Interviewer: The target is a DUF5678 domain-containing protein from Cyanophyceae, and the binder is a 93-residue minibinder. Here are the two chains at the outset.

Target: MNLSSIDGIDIDRITYLQQQEALFEQAKPNLLEQYLGEFVAFENAVLDHDRDERKLAERIYKKYGDRDILIKQVLLRNPKFFVHI

Starting binder: MKWILYVNLDDDDDDDDLIEFEREGNIITVYILYKKGYYLRIKLTLEKDDEDYRYVIEVSDSDVPYLKDFNSFYKEKMIDVVIKEVKKFLKNQ

The two are predicted to dock like this:
Amino acid sequence: MNLSSIDGIDIDRITYLQQQEALFEQAKPNLLEQYLGEFVAFENAVLDHDRDERKLAERIYKKYGDRDILIKQVLLRNPKFFVHI
Amino acid sequence: MKWILYVNLDDDDDDDDLIEFEREGNIITVYILYKKGYYLRIKLTLEKDDEDYRYVIEVSDSDVPYLKDFNSFYKEKMIDVVIKEVKKFLKNQ
Repeated sequence: MNLSSIDGIDIDRITYLQQQEALFEQAKPNLLEQYLGEFVAFENAVLDHDRDERKLAERIYKKYGDRDILIKQVLLRNPKFFVHI
Repeated sequence: MKWILYVNLDDDDDDDDLIEFEREGNIITVYILYKKGYYLRIKLTLEKDDEDYRYVIEVSDSDVPYLKDFNSFYKEKMIDVVIKEVKKFLKNQ
């Protein structure tokens, strides 16, 4: 990595978040039953949840600090769009 | 096939944002860690519908609470910027 503003730590972070997102998707059928429409803080499992994303993120930051924890809304389908290119 | 691009996704002079680009056949997946606090995955699937081509764009996003003040305003802006960057990339192929 030759870009001083983006280093190997950032690549490791995105790889980790990709892995956590895959785990979230695997857990999603159970999450849909419990948390449909809510936001969850997710790292290997649900750590906390709230209907208000901002309140959830604030609690997670206060409790865990600078930790890569996903804050994701539990939706039946991800948003989709169509674009002609 | 996988590439990483480092781009400034807004007109701020802060650090470049990390964009990971992955293409497999008719699917292009873009992963972004914006401002070290917003994780975004955009999956573009090229579809043929009769005589026309279009991309179906599926967006999966997450805040990462490292930057506790990040909000949905940046989400919409980021999606638009990323789609423009992908279009530029595809145009150069």

How does the starting design sit?

Designer: Its fifth strand does much of the work. Through Tyr55, Ile57 and Val59 it pairs backbone to backbone with the target's Val83, Phe81 and Pro79, and through Asp63 with the target's Ile71. Tyr31, Tyr39 and Arg41 of the binder reach the target helix carrying Ile14, Leu17, Gln18 and Glu21, while Pro65 rests against the target's Ala57, Ile60 and Tyr61. These structures, and every effect we discuss, are computed by a structure prediction model that scores the interface; no experiment has confirmed any of them.

Interviewer: Start with V64I. What does Val64 do?

Designer: It sits on strand 5, lightly touching the target's Leu17, Asp68 and Ile69. The change is predicted to be strongly damaging, so the starting design remains the running best. The model no longer places the binder with confidence, so there are no new contacts to read. One extra carbon is a small difference, and the contacts don't explain so large a loss.

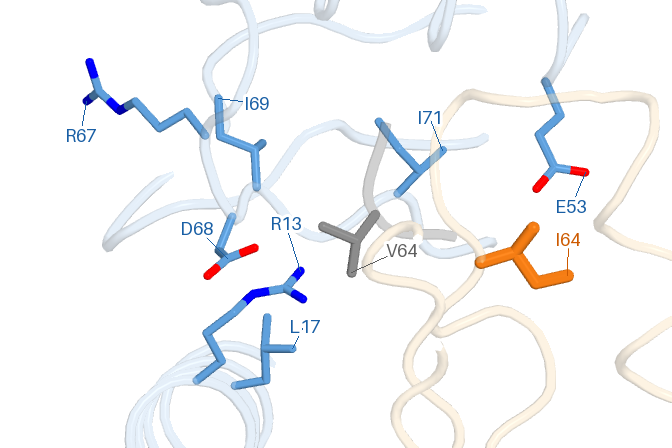
V64I laid onto the earlier design's pose, with the old side chain gray, the new one orange and target residues including Leu17, Asp68 and Ile69 blue. The close-ups each come from a single predicted structure, whose polar contacts are dashed; some don't hold up in repeat predictions, and the text doesn't count them.

Interviewer: Next is R54M, also on strand 5.

Designer: Arg54 lies against the target's Phe82 and His84. With methionine the mutant is predicted to bind worse, and the running best stands. The complex loses its confident placement. Methionine is greasy enough to sit on Phe82, so losing the positive charge may matter, but the model doesn't show how.

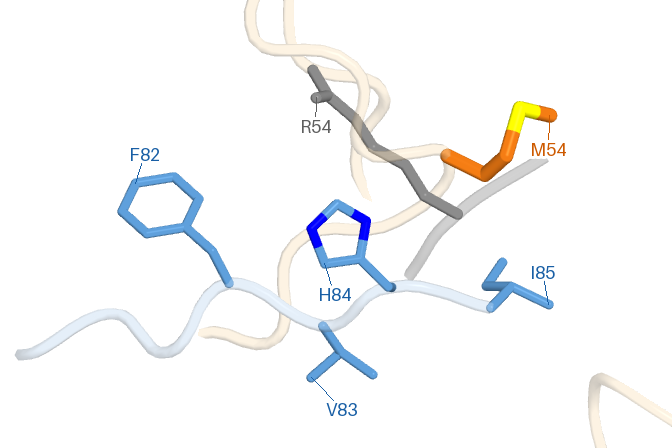
R54M beside the target's Phe82 and His84.

Interviewer: And E58H?

Designer: Glu58 hydrogen-bonds to the target's Asn78 and lies along Asn78 and Lys80. A large predicted loss follows, and the change is dropped. No reliable pose comes back. Glutamate's negative charge suits a neighboring lysine, and histidine doesn't supply it, which is a plausible reason.

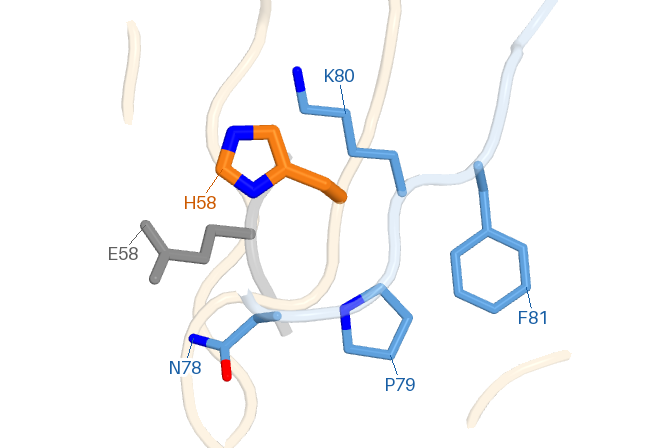
E58H near the target's Asn78 and Lys80.

Interviewer: D16P is in a loop. Does Asp16 touch the target?

Designer: Not steadily. Even so, proline here is predicted to diminish binding severely, and the running best is unchanged. The model can't settle on a pose. Since proline restricts the backbone, the harm may lie in the binder's own fold rather than in any lost contact.

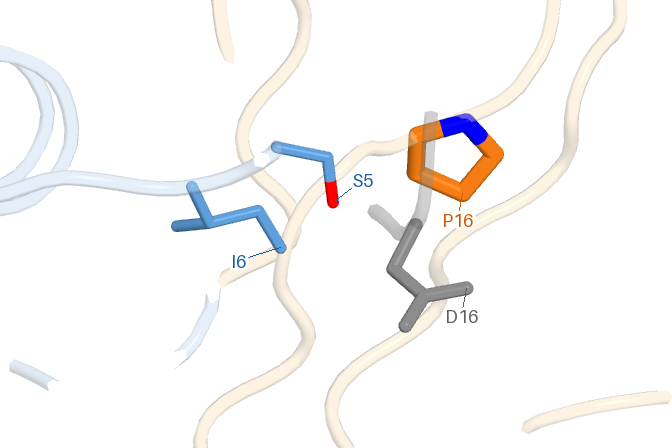
D16P laid onto the earlier design's pose, with the target's Ser5 and Ile6 nearby.

Interviewer: Now Y6K, on the first strand.

Designer: Tyr6 packs against the target's Ile6. The lysine mutant is predicted to bind far worse and isn't kept. Again the placement becomes uncertain. A charged side chain is probably a poor replacement for an aromatic one beside a greasy isoleucine.

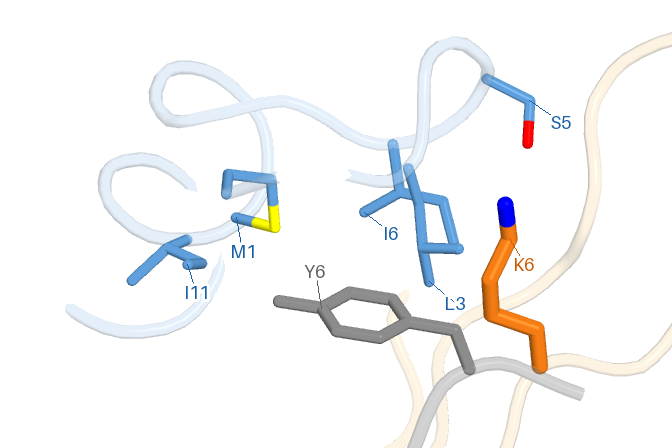
Y6K laid onto the earlier design's pose, near the target's Ile6 and Ile11.

Interviewer: What about D63F, near the end of strand 5?

Designer: Asp63 pairs through its backbone with the target's Ile71, while its side chain sits close to the target's Glu53, negative beside negative. Phenylalanine is predicted to boost binding, so this mutant becomes the running best. The backbone pairing survives, and Phe63 now packs on the target's Ala57 and Ile71. Removing a like-charge clash and adding greasy surface likely both help. Elsewhere, the binder's Arg41 gains a salt bridge with the target's Glu25.

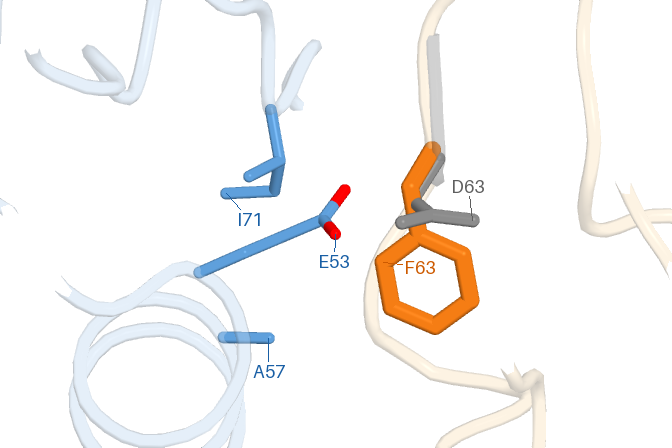
D63F among the target's Glu53, Ala57 and Ile71.

Interviewer: On that background, Y39E. What is Tyr39 holding?

Designer: Quite a lot: it covers the target's Ile14, Leu17, Gln18 and Glu21, with a hydrogen bond to Glu21. Glutamate brings a predicted loss, and the D63F design stays in front. The new side chain only grazes Gln18, and the binder's Leu18 lets go of the target's Asp10, Ile11 and Ile14. A negative charge near Glu21 is an unlikely match, and the aromatic surface is gone.

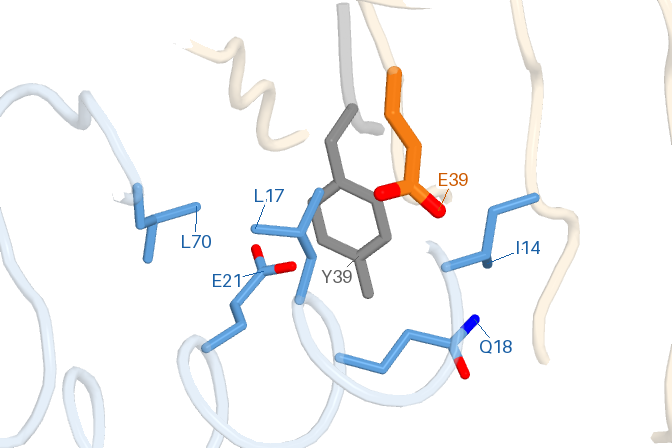
Y39E facing the target's Ile14, Leu17, Gln18 and Glu21.

Interviewer: Back to position 64, this time with V64D.

Designer: Val64 now packs on the target's Leu17 and Asp68. Aspartate is predicted to be severely damaging, so valine stays. The model offers no trustworthy pose. Putting a negative charge beside Asp68 and a greasy leucine is a reasonable suspect.

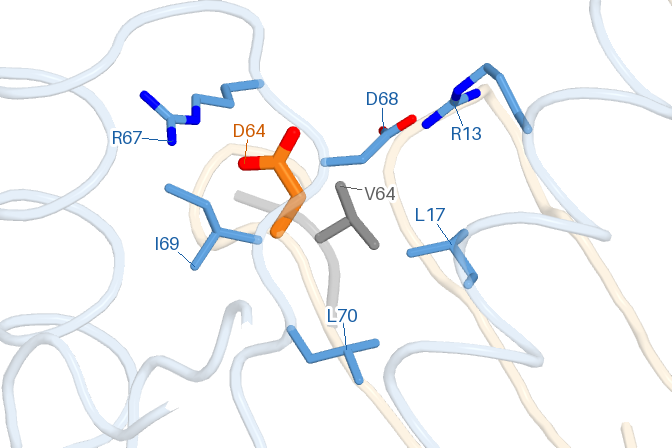
V64D laid onto the earlier design's pose, near the target's Leu17 and Asp68.

Interviewer: Y66D is just beyond, in the loop.

Designer: Tyr66 hydrogen-bonds to the target's Arg13 and Asp68 and packs on Arg13, Tyr61, Asp66 and Arg67. The aspartate mutant is predicted to bind worse, and it is set aside. Asp66 of the binder makes only slight contact with the target's Tyr61. It is smaller, and its charge is the same as that of the target's own Asp66 and Asp68, which probably counts against it.

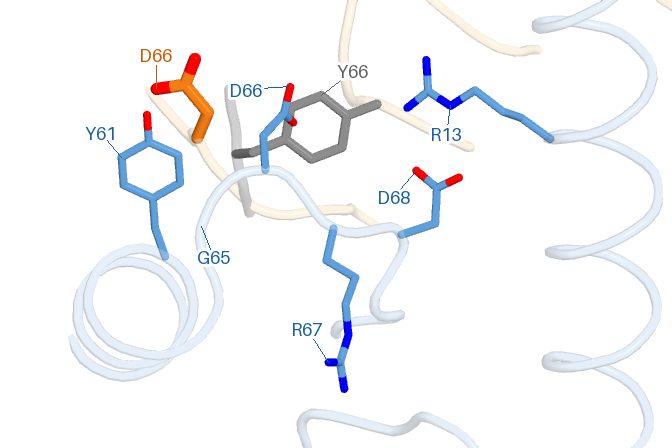
Y66D among the target's Arg13, Tyr61, Asp66 and Asp68.

Interviewer: Then three changes together: Y31Q+V56I+L90Y.

Designer: Tyr31 packs on the target's Ile14 and Gln18, Val56 packs on the target's Phe82, and Leu90, on the helix, has no steady contact. Together they are predicted to diminish binding, and none is carried forward. Gln31 keeps a hydrogen bond to Gln18 but no packing, Ile56 still covers Phe82, and Tyr90 touches nothing steadily. Leu18 of the binder also loses its contacts with the target's Asp10, Ile11 and Ile14. Losing the aromatic ring at 31 may contribute, though nothing here separates the three.

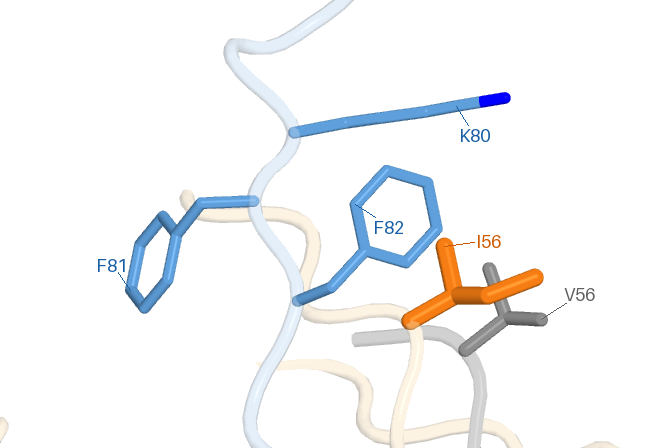
V56I, one of the three changes, beside the target's Phe82.

Interviewer: Another trio: M1E+Y66R+L67G.

Designer: Met1 and Leu67 have no steady contact with the target; Tyr66 has the loop contacts I just described. The trio brings a predicted gain and becomes the running best. Arg66 forms a salt bridge with the target's Asp68 and packs on Arg13, Asp66 and Arg67, although it sits close to Arg13's like charge. Gly67 makes a backbone hydrogen bond to the target's Asp66, and Glu1 touches nothing. Pro65 gives up its contacts with Ile60 and Ile69. The new salt bridge is an attractive explanation, but the credit can't be divided among the three.

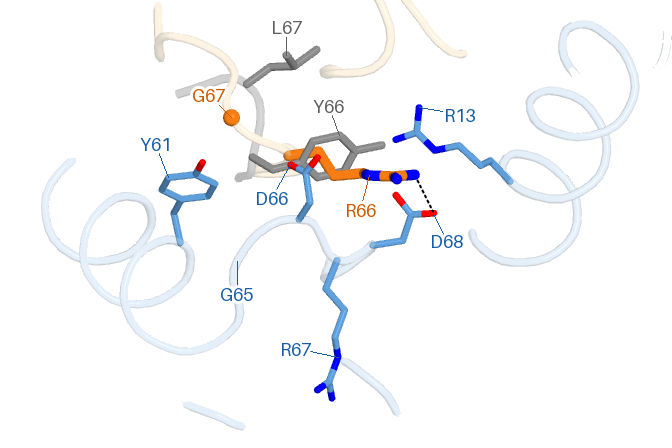
Y66R and L67G near the target's Arg13, Asp66 and Asp68.

Interviewer: S62V, then, on strand 5. What is Ser62 doing?

Designer: It packs on the target's Leu70 and Lys72 and hydrogen-bonds to Lys72. Valine is predicted to be very damaging, so serine remains. Val62 still packs on Leu70 and Lys72, and on Glu21 too, but the hydrogen bond is gone. Greasy bulk next to two charged side chains seems a poor trade for a small polar group.

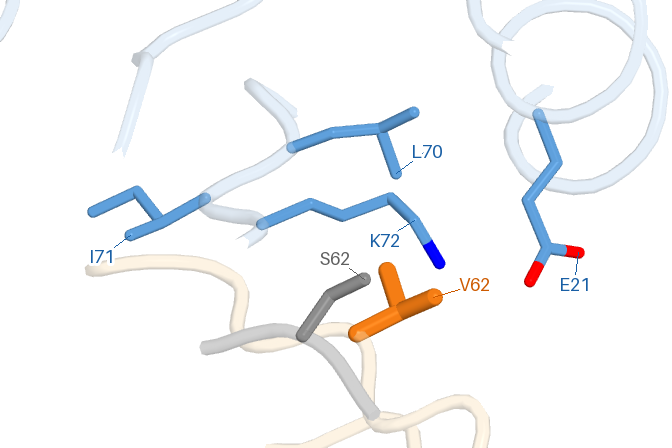
S62V beside the target's Glu21, Leu70 and Lys72.

Interviewer: V64I comes round again, on the current background. What does Val64 touch now?

Designer: The target's Leu17 and Asp68, as before. This time isoleucine is predicted to be advantageous, and the mutant is the new running best. Ile64 reaches Leu17, Asp68, Ile69 and Leu70, so a larger greasy side chain has more to cover. That can't be the whole story, because the same change failed badly on the starting design. The surroundings have since changed at 1, 63, 66 and 67, and the contacts don't reveal which of those matters.

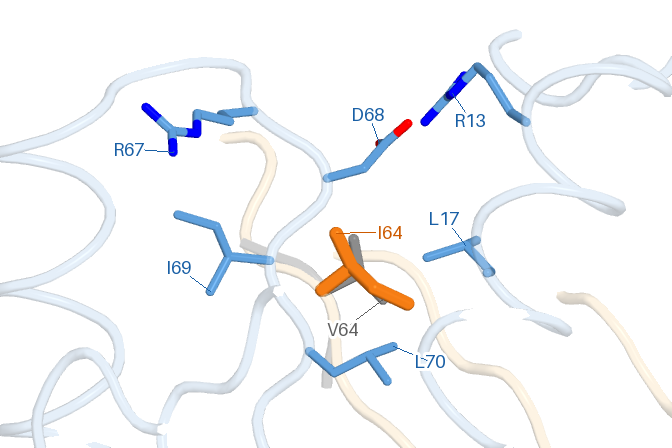
V64I on the later background, with the target's Leu17, Asp68, Ile69 and Leu70.

Interviewer: Next, I57V+D61V.

Designer: Ile57 pairs through its backbone with the target's Phe81 and packs on Phe81 and Val83. Asp61 makes a backbone hydrogen bond to the target's Lys72, with its side chain close to Glu53's like charge. The pair is predicted to bind better and is carried forward. Val57 keeps the pairing and the packing on Phe81 but not on Val83; Val61 lightly touches Ile71 and Lys72. Relief from the repulsion at Glu53 may help, yet neither change is isolated.

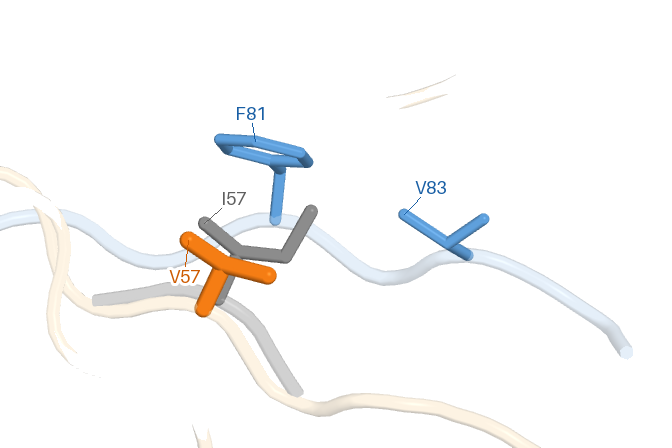
I57V against the target's Phe81 and Val83.

Interviewer: N8K+Y39L+S72E?

Designer: On this background none of the three old residues has a steady target contact, Tyr39 included. The combination is predicted to be damaging, so the running best holds. Leu39 does pack on the target's Ile9, Arg13 and Leu17, and Glu72 brushes the target's Arg54, while Lys8 touches nothing. Meanwhile, the binder's Tyr31 loses Leu17, Tyr38 loses Ile14 and Ser62 loses Leu70. Those losses may outweigh the new packing, but the trio can't say which change causes them.

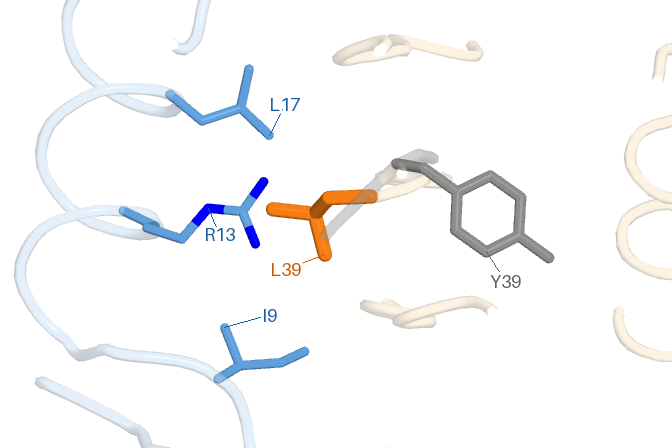
Y39L, one of the three changes, near the target's Ile9, Arg13 and Leu17.

Interviewer: Take N8K by itself.

Designer: Asn8 is in a loop, away from the target. Alone, the change is predicted to be tolerated, with binding about the same, and it isn't adopted. Lys8 makes no steady contact either, which fits. The trio's loss therefore points to Y39L, S72E or an interplay among the changes.

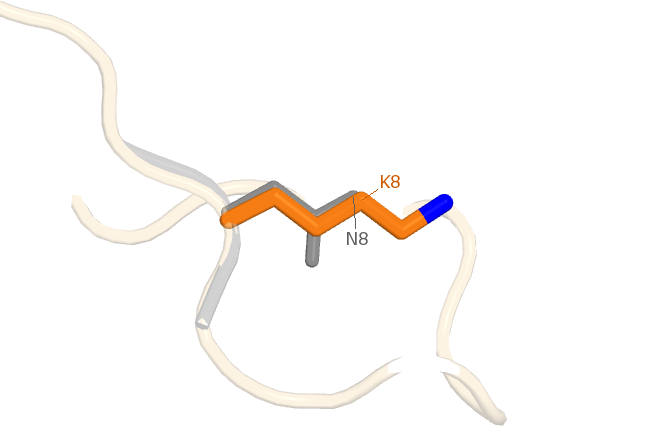
N8K, with no target residue close enough to be drawn.

Interviewer: L18D, on the second strand?

Designer: By now Leu18 has no steady target contact. Aspartate is nevertheless predicted to diminish binding, and leucine stays. Asp18 touches nothing steadily, but the interface shifts: Tyr31 loses Leu17, Ser62 loses its hydrogen bond to Glu21 and Pro65 loses Tyr61. New polar contacts from the binder's Glu22 to Gln18 and Lys43 to Glu21 don't compensate. A charge in place of a greasy side chain may disturb the binder itself.

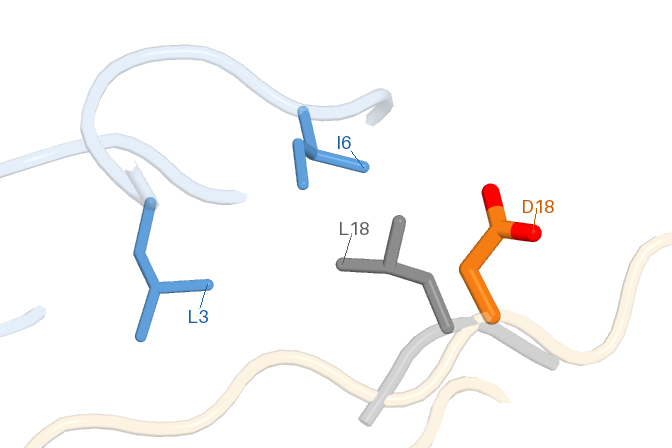
L18D, with the target's Leu3 and Ile6 nearby.

Interviewer: And R23Q, on the same strand?

Designer: Arg23 doesn't steadily touch the target. The predicted effect is neutral, and the running best is kept as it is. Gln23 makes no contact either, so swapping a charged side chain for a neutral polar one costs little here.

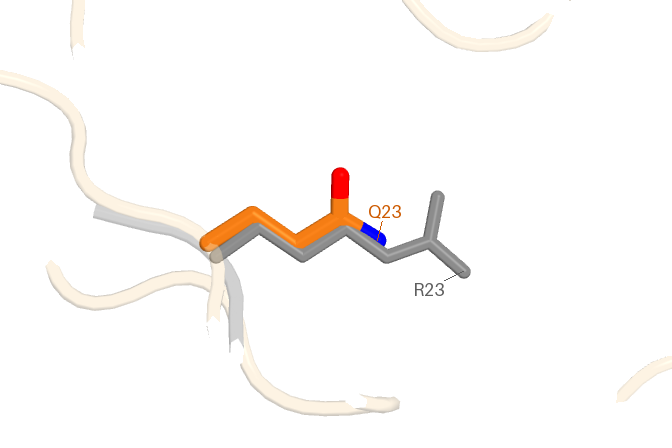
R23Q, with no target residue close enough to be drawn.

Interviewer: Now V30G+Y39L.

Designer: Neither Val30 nor Tyr39 has a steady target contact. The double mutant is predicted to bind far worse and is rejected. Leu39 packs on the target's Leu17, but Tyr31 loses Leu17, Tyr38 loses Ile14 and Leu44 loses Phe81. Glycine is flexible and may weaken strand 3, though the two changes aren't separated.

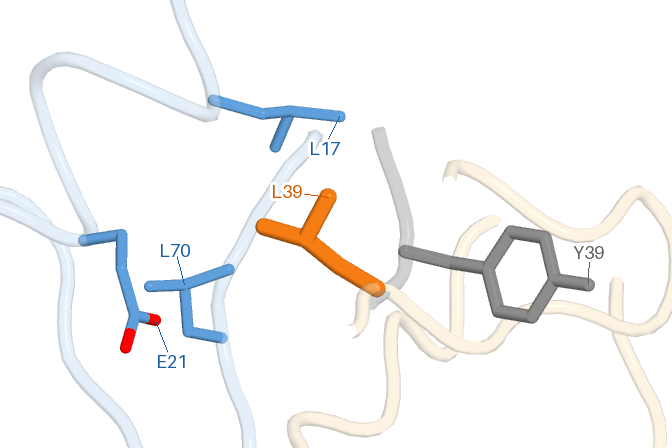
Y39L, with the old binder laid onto the new pose, near the target's Leu17, Glu21 and Leu70.

Interviewer: Which design is the overall best, then?

Designer: The one carrying M1E+I57V+D61V+D63F+V64I+Y66R+L67G. It is predicted to bind far better than the start.

Final binder: EKWILYVNLDDDDDDDDLIEFEREGNIITVYILYKKGYYLRIKLTLEKDDEDYRYVVEVSVSFIPRGKDFNSFYKEKMIDVVIKEVKKFLKNQ

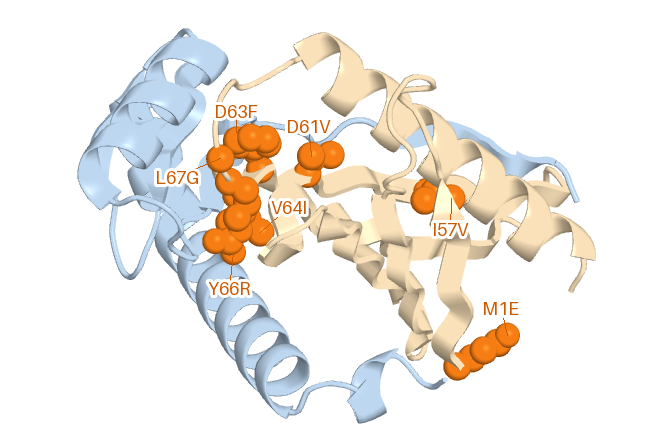
The whole final complex, target pale blue and binder pale orange, with the side chains that differ from the start as orange spheres.

Interviewer: So what does this target want from a binder?

Designer: The predictions favor a strand, binder residues 53 to 63, that pairs with the target's 79 to 85 stretch and with Ile71. Along it, Arg54 and Glu58 are best kept, the latter beside Asn78 and Lys80, and a small polar serine suits position 62 near Glu21 and Lys72. Position 63 wants a greasy aromatic over Ala57 and Ile71. Position 64 wants a greasy side chain, with isoleucine favored only on the later background. At 66, arginine looks suited to Asp68, though it arrived with two other changes, whereas aspartate is disfavored.

Tyrosine is the safer choice at 39: glutamate fails alone, and leucine appears only in losing combinations. Tyr6 also merits keeping. What to avoid is negative charge near the target's Glu21, Glu53, Asp66 and Asp68, and proline at 16. Lack of contact doesn't make a position free, either: 8 and 23 tolerate the changes tried, but 18 does not.